The surface this nanobody covers is a mostly helical patch on ribonuclease H from a bacterium of the candidate phyla. An exposed tryptophan and a methionine give it a greasy middle, charged side chains surround them, and a loop runs along one edge. All structures here are computed, and every verdict on binding is a prediction drawn from a modelled interface, not a measurement.

The target's sequence is: MEKPSVTTPKNDNVVVGDTTVSGEVIIYADGGSRGNPGQSASGFVIKDADDRVLFKGGEYVGITTNNQAEYQAVKLALEKALELGAKKVKLRLDSLLVVNQLNGSYKIRNRDLWSIHMFIKDLIGRFESFSVSHVRREFNKEADAMVNKILDEHDG

The starting nanobody is: QVQLVESGGGLVQAGGSLRLSCAASGRTSGIIAMGWFRQAPGKEREFVAVVAWDDGDTDYAHSVKGRFTISRDNAKNTVYLQMNSLKPEDTAVYYCAVDAPIRDRGSLLYWGQGTQVTVSS

In silico complex, binder last:
């Protein structure tokens, strides 16, 4: 019997201190746009070490690029992880470019991304440990579903 | 491991100018970028300007572009922010930040203590 899903969208009643024994969370984040640039949204899912969903979230980000939406998703997810009291973060993304930029393998040359990248580095520094890794799109479906839900709700 | 010392804040009338400086000391090898953020009362910290340490390339928040100029002195590990045509909405605590490598790979922002800039109307 699987553990029940912890949350629906916008539910932040999850008790992190009681349910994250190791202080570790696994975050799946995704951004997407309809057009590039186009209507864009950010989505993320935070799970504990037992794969139990602690929070699902996201936000409509306006007319922008897919890459901007992905960075916004990371920012939102890390902010929520701090609010939930997480100590150790494993971040998973399906954009190899963003993974390599966050782990320092690639330089950020797009000036529109410098400010959000700097904010993300500040957030990362607040955790006891942090790692980011690439996952295939089929393993990022929950975050992608949040993106599509937000875009669909915005379009009415 | 990296200490930042900011200076140059103060009170100035709208339309005036201030020059902020921030010197990095300690483990300063491998600095990637230095920059400025600001935080007004009741607001989140926001990006102002950044300069890349290797090639001097810069970026600015839209709200300050054309009025503020960031520059660096690599030999002194110091970044400057020239703020011209100041407006009351520029009133904030200005924080210096440095993006510097940590132990194996990756990097971390180190923050100064902040310096107050107050622009009276």
């Amino acid at each position: 019997m699987e553990k029940p899903s912890v949350t629906t969208p916008k539910n932040d009643n999850v008790v992190v201190g009681d349910t994250t024994v190791s202080g570790e969370v696994i975050i799946y984040a995704d951004g997407g746009s309809r057009g590039n640039p186009g209507q864009s949204a950010s989505g993320f899912v935070i799970k504990d070490a037992d794969d139990r969903v602690l929070f699902k979230g996201g936000e409509y980000v306006g007319i922008t690029t897919n890459n901007q939406a992905e960075y916004q998703a990371v920012k939102l997810a890390l902010e929520k992880a701090l609010e939930l009291g997480a100590k150790k973060v494993k971040l998973r993304l399906d954009s190899l470019l963003v993974v390599n930029q966050l782990n320092g393998s690639y330089k950020i040359r797009n000036r529109d991304l410098w400010s959000i990248h700097m904010f993300i580095k500040d957030l990362i520094g607040r955790f006891e440990s942090f790692s980011v890794s690439h996952v295939r799109r089929e393993f990022n479906k929950e975050a992608d579903a949040m993106v599509n839900k937000i875009l669909d709700e915005h379009d009415g | 491991q990296v200490q930042l010392v900011e200076s140059g804040g103060g009170l100035v009338q709208a339309g005036g100018s201030l020059r902020l400086s921030c010197a990095a000391s300690g483990r300063t090898s491998g600095i990637i970028a230095m920059g400025w953020f600001r935080q007004a009362p009741g607001k989140e910290r926001e990006f102002v300007a950044v300069v890349a340490w290797d090639d001097g390339d810069t970026d600015y928040a839209h709200s300050v572009k054309g009025r503020f100029t960031i520059s660096r002195d690599n030999a002194k590990n110091t970044v400057y922010l020239q703020m011209n045509s100041l407006k009351p909405e520029d009133t904030a605590v200005y924080y210096c930040a440095v993006d510097a490598p940590i132990r194996d790979r990756g990097s971390l922002l180190y923050w100064g203590q902040g310096t107050q800039v107050t622009v009276s109307s």

Numbering runs sequentially along each chain, not by an antibody scheme. Edits are always to the binder, and each step is compared with the reference, the best design so far.

At the start, the binder's Val50 and Ala52 rest against the target's Trp114, and its Phe37 and Leu109 against Met118. Binder Asp54 and Asp57 form salt bridges with the target's Lys107 and Arg111, respectively.

## Step 1: positions 57 and 99

Asp57Asn + Asp99Ser is predicted to be harmful. In CDR2, Asp57 pairs with the target's Arg111, while in CDR3, Asp99 lies against the target's Lys121. The variant yields no reliable pose. Removing negative charge beside these basic residues may be the cost, but we cannot separate the edits.

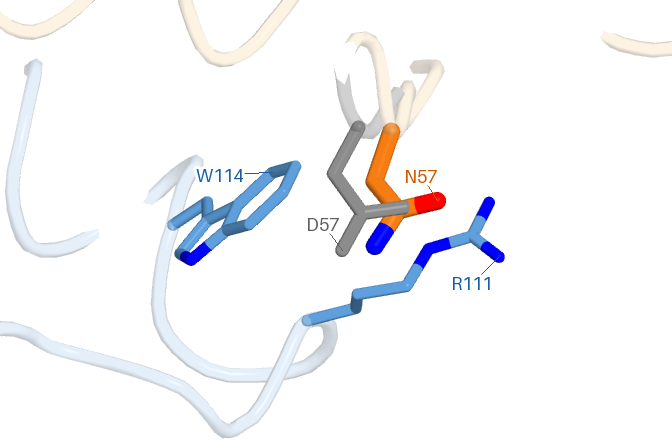
Asp57Asn beside the target's Arg111 and Trp114, with the old side chain gray, the new one orange and target residues blue. Each close-up shows one of several predicted models, with close polar atoms joined by dashes; some don't hold up in repeat predictions, and the text doesn't count them.

## Step 2: positions 32 and 107

The pair Ile32Arg + Ser107Thr is predicted to be very helpful, and it becomes the reference. Ile32, in CDR1, has no lasting contact, whereas arginine reaches the target's loop and hydrogen-bonds to the Gly104 backbone, despite the like charge of target Lys121 nearby. In CDR3, threonine trades serine's hydrogen bond to Lys121 for contact with target Asn103. The binder's Ala33 and Phe47 also gain contacts with the greasy middle. A new hold on the loop plausibly contributes, though the edits share the credit.

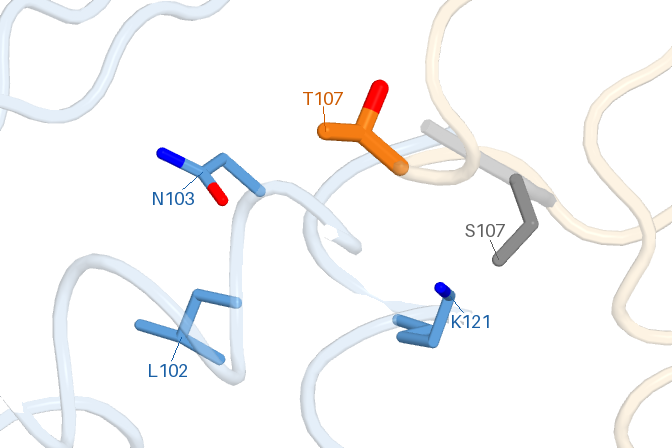
Ser107Thr with the target's Leu102, Asn103 and Lys121.

## Step 3: positions 52 and 57

Ala52Leu + Asp57Ser is predicted to be very harmful. Leucine still touches the target's Trp114, and serine adds a hydrogen bond to its Arg111. Elsewhere, however, binder Val50 loses Trp114 and binder Phe47 loses Met118. The bulkier leucine may be prying the hydrophobic core apart.

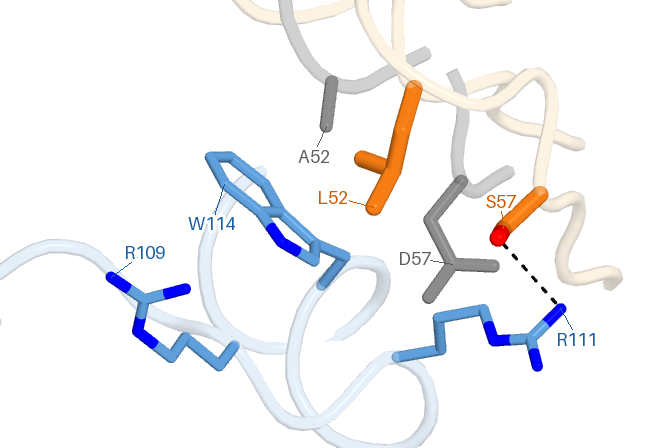
Ala52Leu + Asp57Ser near the target's Arg109, Arg111 and Trp114.

## Step 4: positions 107 and 109

Next comes Thr107Asp + Leu109Tyr, predicted to be strongly harmful. In the reference, Thr107 touches the target's Asn103, and Leu109 fits against its Met118, Lys121 and Asp122. The variant cannot be placed with confidence. Tyrosine may be too large for leucine's site, and the added charge at 107 may matter too.

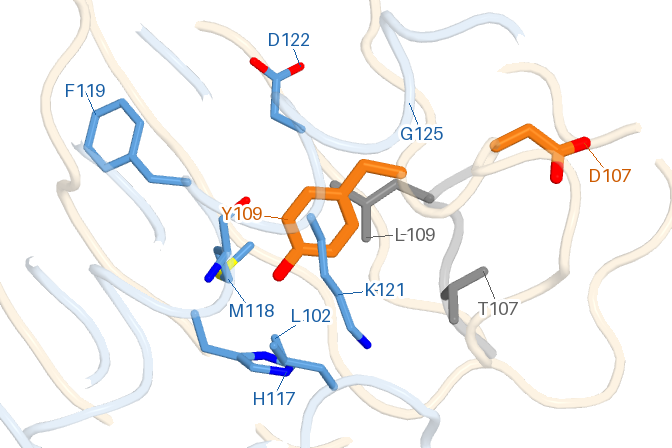
Thr107Asp + Leu109Tyr by the target's Leu102, Met118, Lys121 and Asp122.

## Step 5: positions 32 and 107

Arg32Leu + Thr107Ser is predicted to do great harm. No dependable pose remains. Leucine's side chain cannot make arginine's hydrogen bond to the target's Gly104 backbone, and serine lacks threonine's methyl group beside target Asn103. This nearly reverses step 2, so it supports that pair without telling us which member matters more.

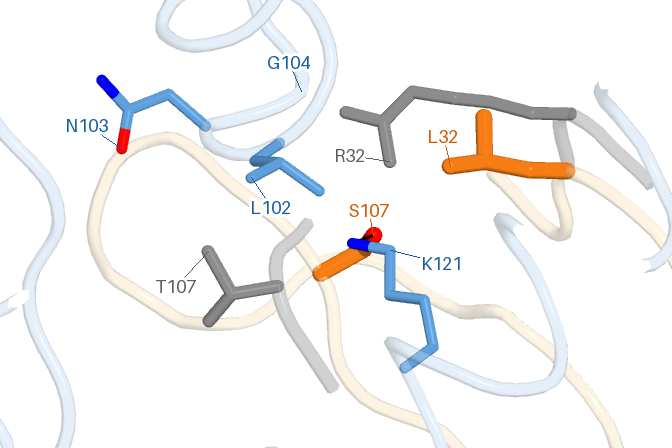
Arg32Leu + Thr107Ser with the target's Asn103, Gly104 and Lys121.

## Step 6: positions 56 and 57

Gly56Asp + Asp57Asn is predicted to be helpful, and both edits carry forward. Position 56 makes no persistent contact either way. Asn57 stays against the target's Arg111 and adds a hydrogen bond to its Arg109 backbone; unlike aspartate, an amide can donate to a carbonyl. Asp57Asn also appears in step 1, so its value seems to depend on its company. Here Asp99 is intact, and Asp56 preserves the loop's net charge.

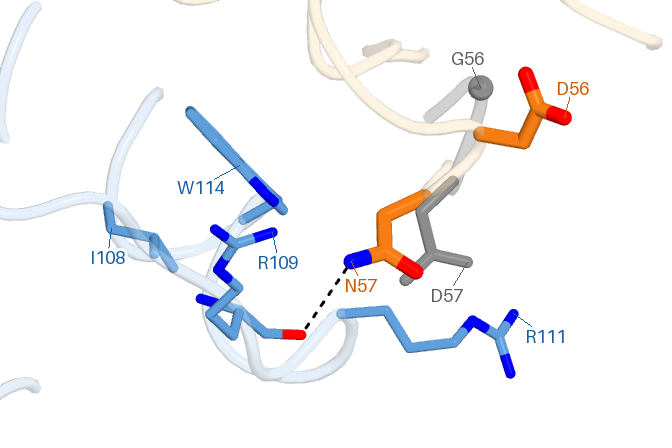
Gly56Asp + Asp57Asn near the target's Ile108, Arg109 and Arg111.

## Step 7: positions 50 and 57

With Val50Tyr + Asn57Tyr, the change is predicted to be severely harmful. Val50, in CDR2, nestles against the target's Trp114 and Met118, while Asn57 holds the backbone of its Arg109. The tyrosine variant finds no convincing arrangement, perhaps because large rings crowd sites that compact side chains already fill.

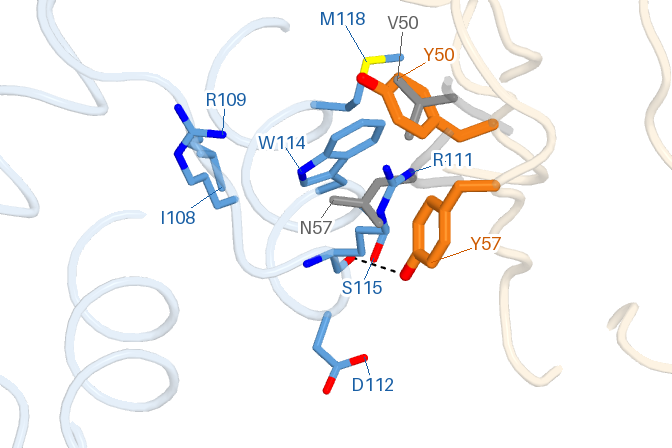
Val50Tyr + Asn57Tyr among the target's Arg109, Arg111, Trp114 and Met118.

## Step 8: positions 50 and 105

Val50Met + Arg105Thr is predicted to be very harmful. Again there is no trustworthy pose. Arg105, in CDR3, has no regular contact with the target, so suspicion falls on methionine, which is longer than the valine beside target Trp114 and Met118. An effect of Thr105 on CDR3's shape remains possible.

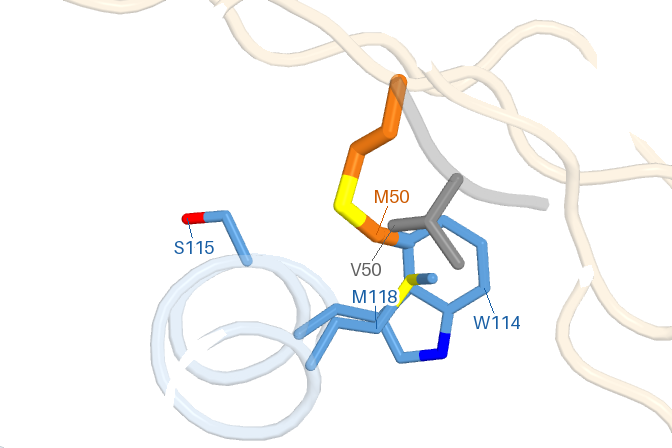
Val50Met against the target's Trp114, Ser115 and Met118.

## Step 9: positions 32 and 57

The combination Arg32Tyr + Asn57Asp is predicted to be strongly harmful. In the current reference, Arg32 hydrogen-bonds to the backbone of target Gln101 and Tyr106. Tyrosine instead bonds to the target's Ile108 backbone and touches Trp114. Asp57 gives up asparagine's contacts with target Arg109 and Arg111, and binder Val50 and Phe47 lose Trp114 and Met118, respectively. The new contacts apparently cannot repay these losses.

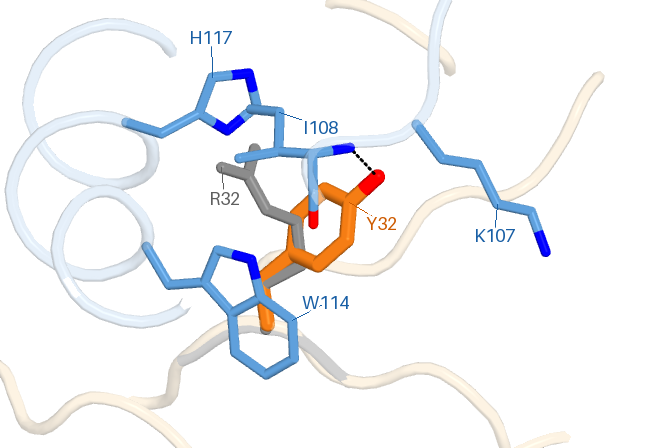
Arg32Tyr with the target's Lys107, Ile108 and Trp114, the old binder laid onto the new pose.

## Step 10: positions 99 and 101

Asp99Glu + Pro101Gly is predicted to be helpful, giving us a new reference. Asp99 already hydrogen-bonds to the target's His117 and touches its Lys121. Glutamate, one carbon longer, keeps both contacts, lies against His117 and forms a salt bridge with Lys121. Binder Arg32 now touches target Trp114 and no longer sits close to that lysine's charge. Position 101 stays out of steady contact, though glycine may let CDR3 adjust, so the credit is shared.

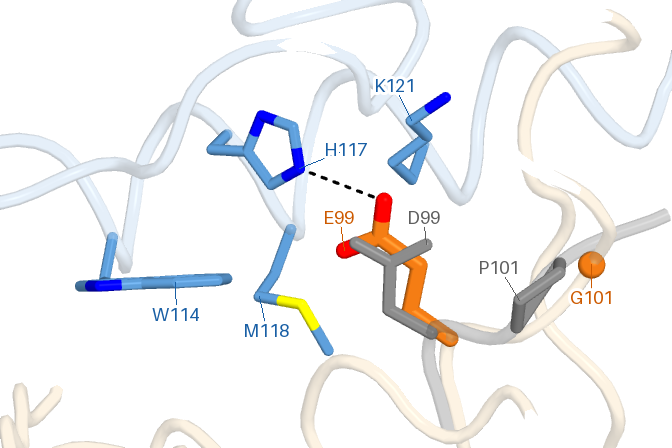
Asp99Glu + Pro101Gly near the target's Trp114, His117 and Lys121.

## Step 11: positions 32 and 99

Arg32Pro + Glu99Asp is predicted to be highly harmful. The complex has no credible pose. Proline cannot donate arginine's hydrogen bonds to the target's Gln101 and Tyr106, and aspartate may fall short of a salt bridge with its Lys121. Since earlier references tolerate Asp99, proline is the likelier cause.

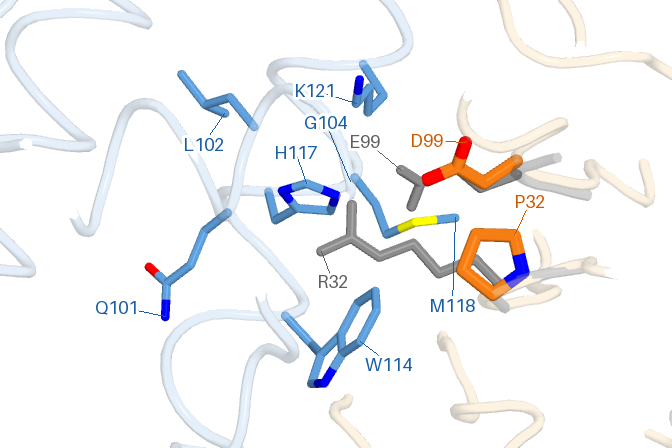
Arg32Pro + Glu99Asp near the target's Gln101, Gly104, His117 and Lys121, the variant laid onto the earlier design's pose.

## Step 12: positions 50 and 99

For Val50Thr + Glu99Pro, the predicted effect is very harmful. The binder shifts. Thr50 leaves the target's Trp114 and hydrogen-bonds to its Ser115. Pro99 touches target Trp114 and Met118, but glutamate's links to His117 and Lys121 are gone, as are binder Arg32's bonds to Gln101 and Tyr106. Putting a polar group in the core while removing a charge at the rim seems a poor exchange.

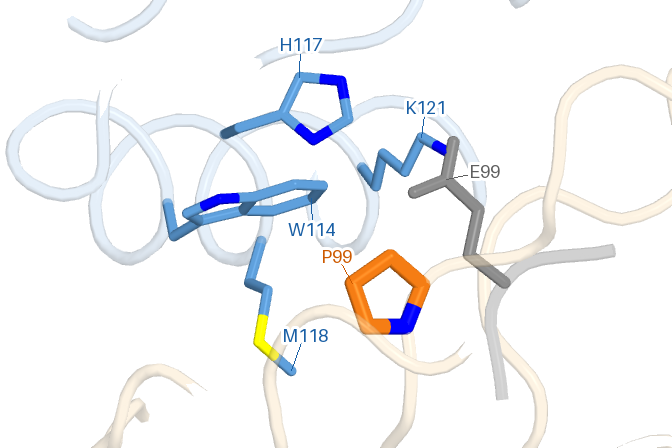
Glu99Pro with the target's Trp114, His117, Met118 and Lys121.

## Step 13: positions 32 and 57

Arg32Tyr + Asn57Lys is predicted to be very harmful. The model cannot settle on a pose. Both original side chains hydrogen-bond to the target's backbone, so the pair may remove anchors in CDR1 and CDR2 at once. Lysine would also bring positive charge toward the target's Arg111.

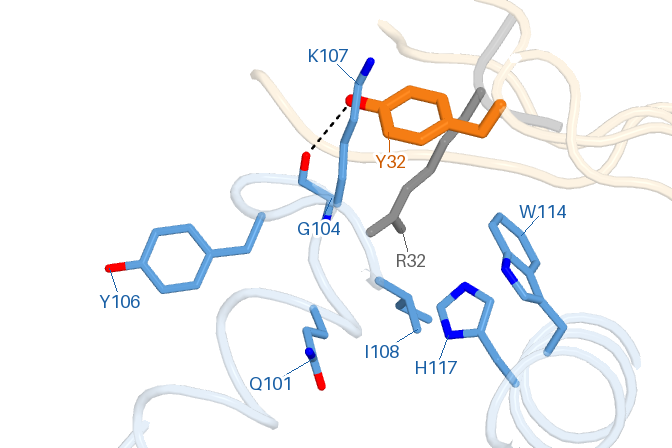
Arg32Tyr near the target's Gln101, Gly104, Tyr106 and Trp114.

## Step 14: positions 57 and 58

The edits Asn57Tyr + Thr58Val are predicted to be strongly harmful. Tyr57 exchanges the backbone bond to target Arg109 for one to Arg111, and leans on Trp114. Val58 loses threonine's faint contact with Arg111. Further away, binder Arg32 loses its bonds to target Gln101 and Tyr106, and binder Phe47 loses Met118. A reasonable local fit appears to come at the expense of the wider interface.

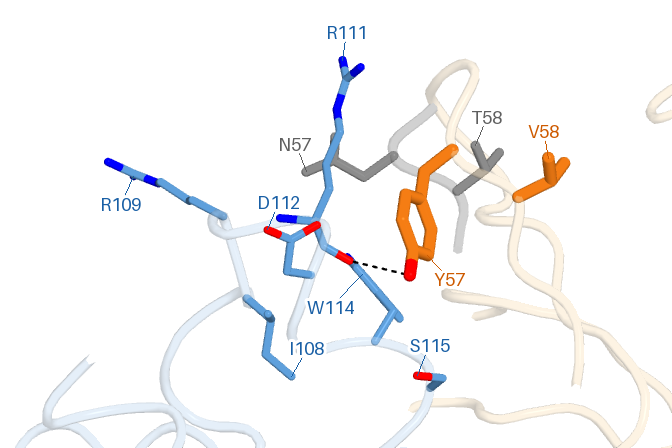
Asn57Tyr + Thr58Val beside the target's Arg109, Arg111 and Trp114.

## Step 15: positions 54 and 109

Asp54Asn + Leu109Phe is predicted to do severe harm. No pose is well supported. Asp54, in CDR2, only grazes the target's Lys107 in this reference, whereas Leu109 is seated against its Met118, Lys121 and Asp122. As in step 4, an aromatic ring may fit that site badly, although the lost charge could contribute.

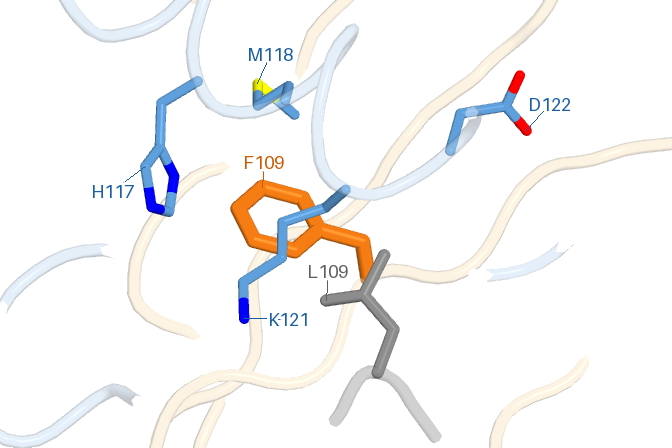
Leu109Phe with the target's His117, Met118, Lys121 and Asp122.

## Step 16: positions 59 and 109

Asp59Ser + Leu109Asp is predicted to be very harmful. This variant also lacks a reliable placement. In CDR2, Asp59 touches the target's Trp114 and hydrogen-bonds to both the backbone and side chain of its Ser115, which a shorter serine may not manage. Asp109 would put a charge against the target's greasy Met118 and acidic Asp122.

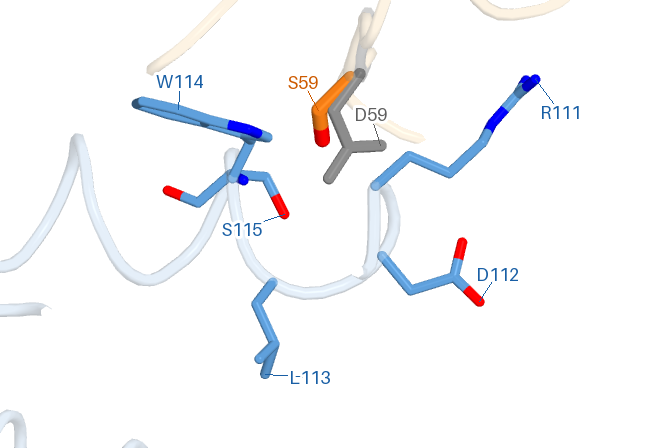
Asp59Ser near the target's Arg111, Trp114 and Ser115, the variant laid onto the earlier design's pose.

## What the predictions favor

The best design is the reference from step 10, carrying Ile32Arg + Gly56Asp + Asp57Asn + Asp99Glu + Pro101Gly + Ser107Thr. It is predicted to bind far better than the start, with a confidently modelled interface.

Its sequence is: QVQLVESGGGLVQAGGSLRLSCAASGRTSGIRAMGWFRQAPGKEREFVAVVAWDDDNTDYAHSVKGRFTISRDNAKNTVYLQMNSLKPEDTAVYYCAVEAGIRDRGTLLYWGQGTQVTVSS

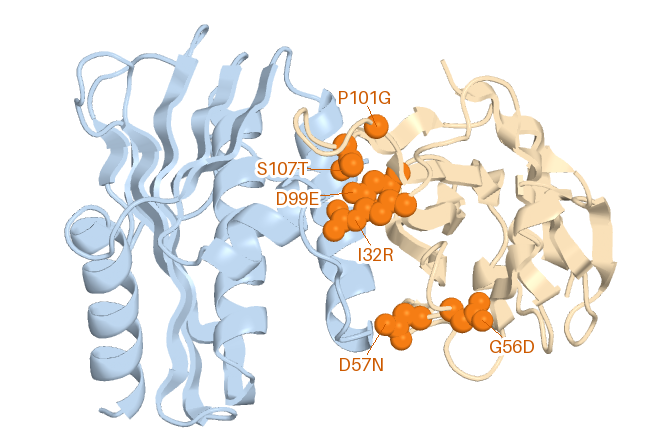
The whole final complex, with the target pale blue, the binder pale orange and side chains that differ from the start as orange spheres.

Because the edits come in pairs, preferences at single positions are inferences. Over the target's Trp114 and Met118, the predictions favor a snug hydrophobic surface: compact Ala33, Val50 and Ala52 on the binder, with Phe37, Phe47 and Leu109 alongside.

Around that core, they favor polar side chains of the right reach. The binder's Arg32 holds the backbone of target Gln101 and Tyr106, and its Asn57 that of Arg109. Binder Asp59 engages target Ser115, while Glu99 spans target His117 and Lys121. Binder Thr107 also hydrogen-bonds to Lys121 in this design, and framework Arg45 pairs with target Asp122.

The predictions argue against extra bulk at binder positions 50, 52 and 57, a polar residue at 50, rings or negative charge at 109, and giving up Arg32 or the acid at 99. Above all, they disfavor new local contacts that come with a loosened core or lost backbone hydrogen bonds.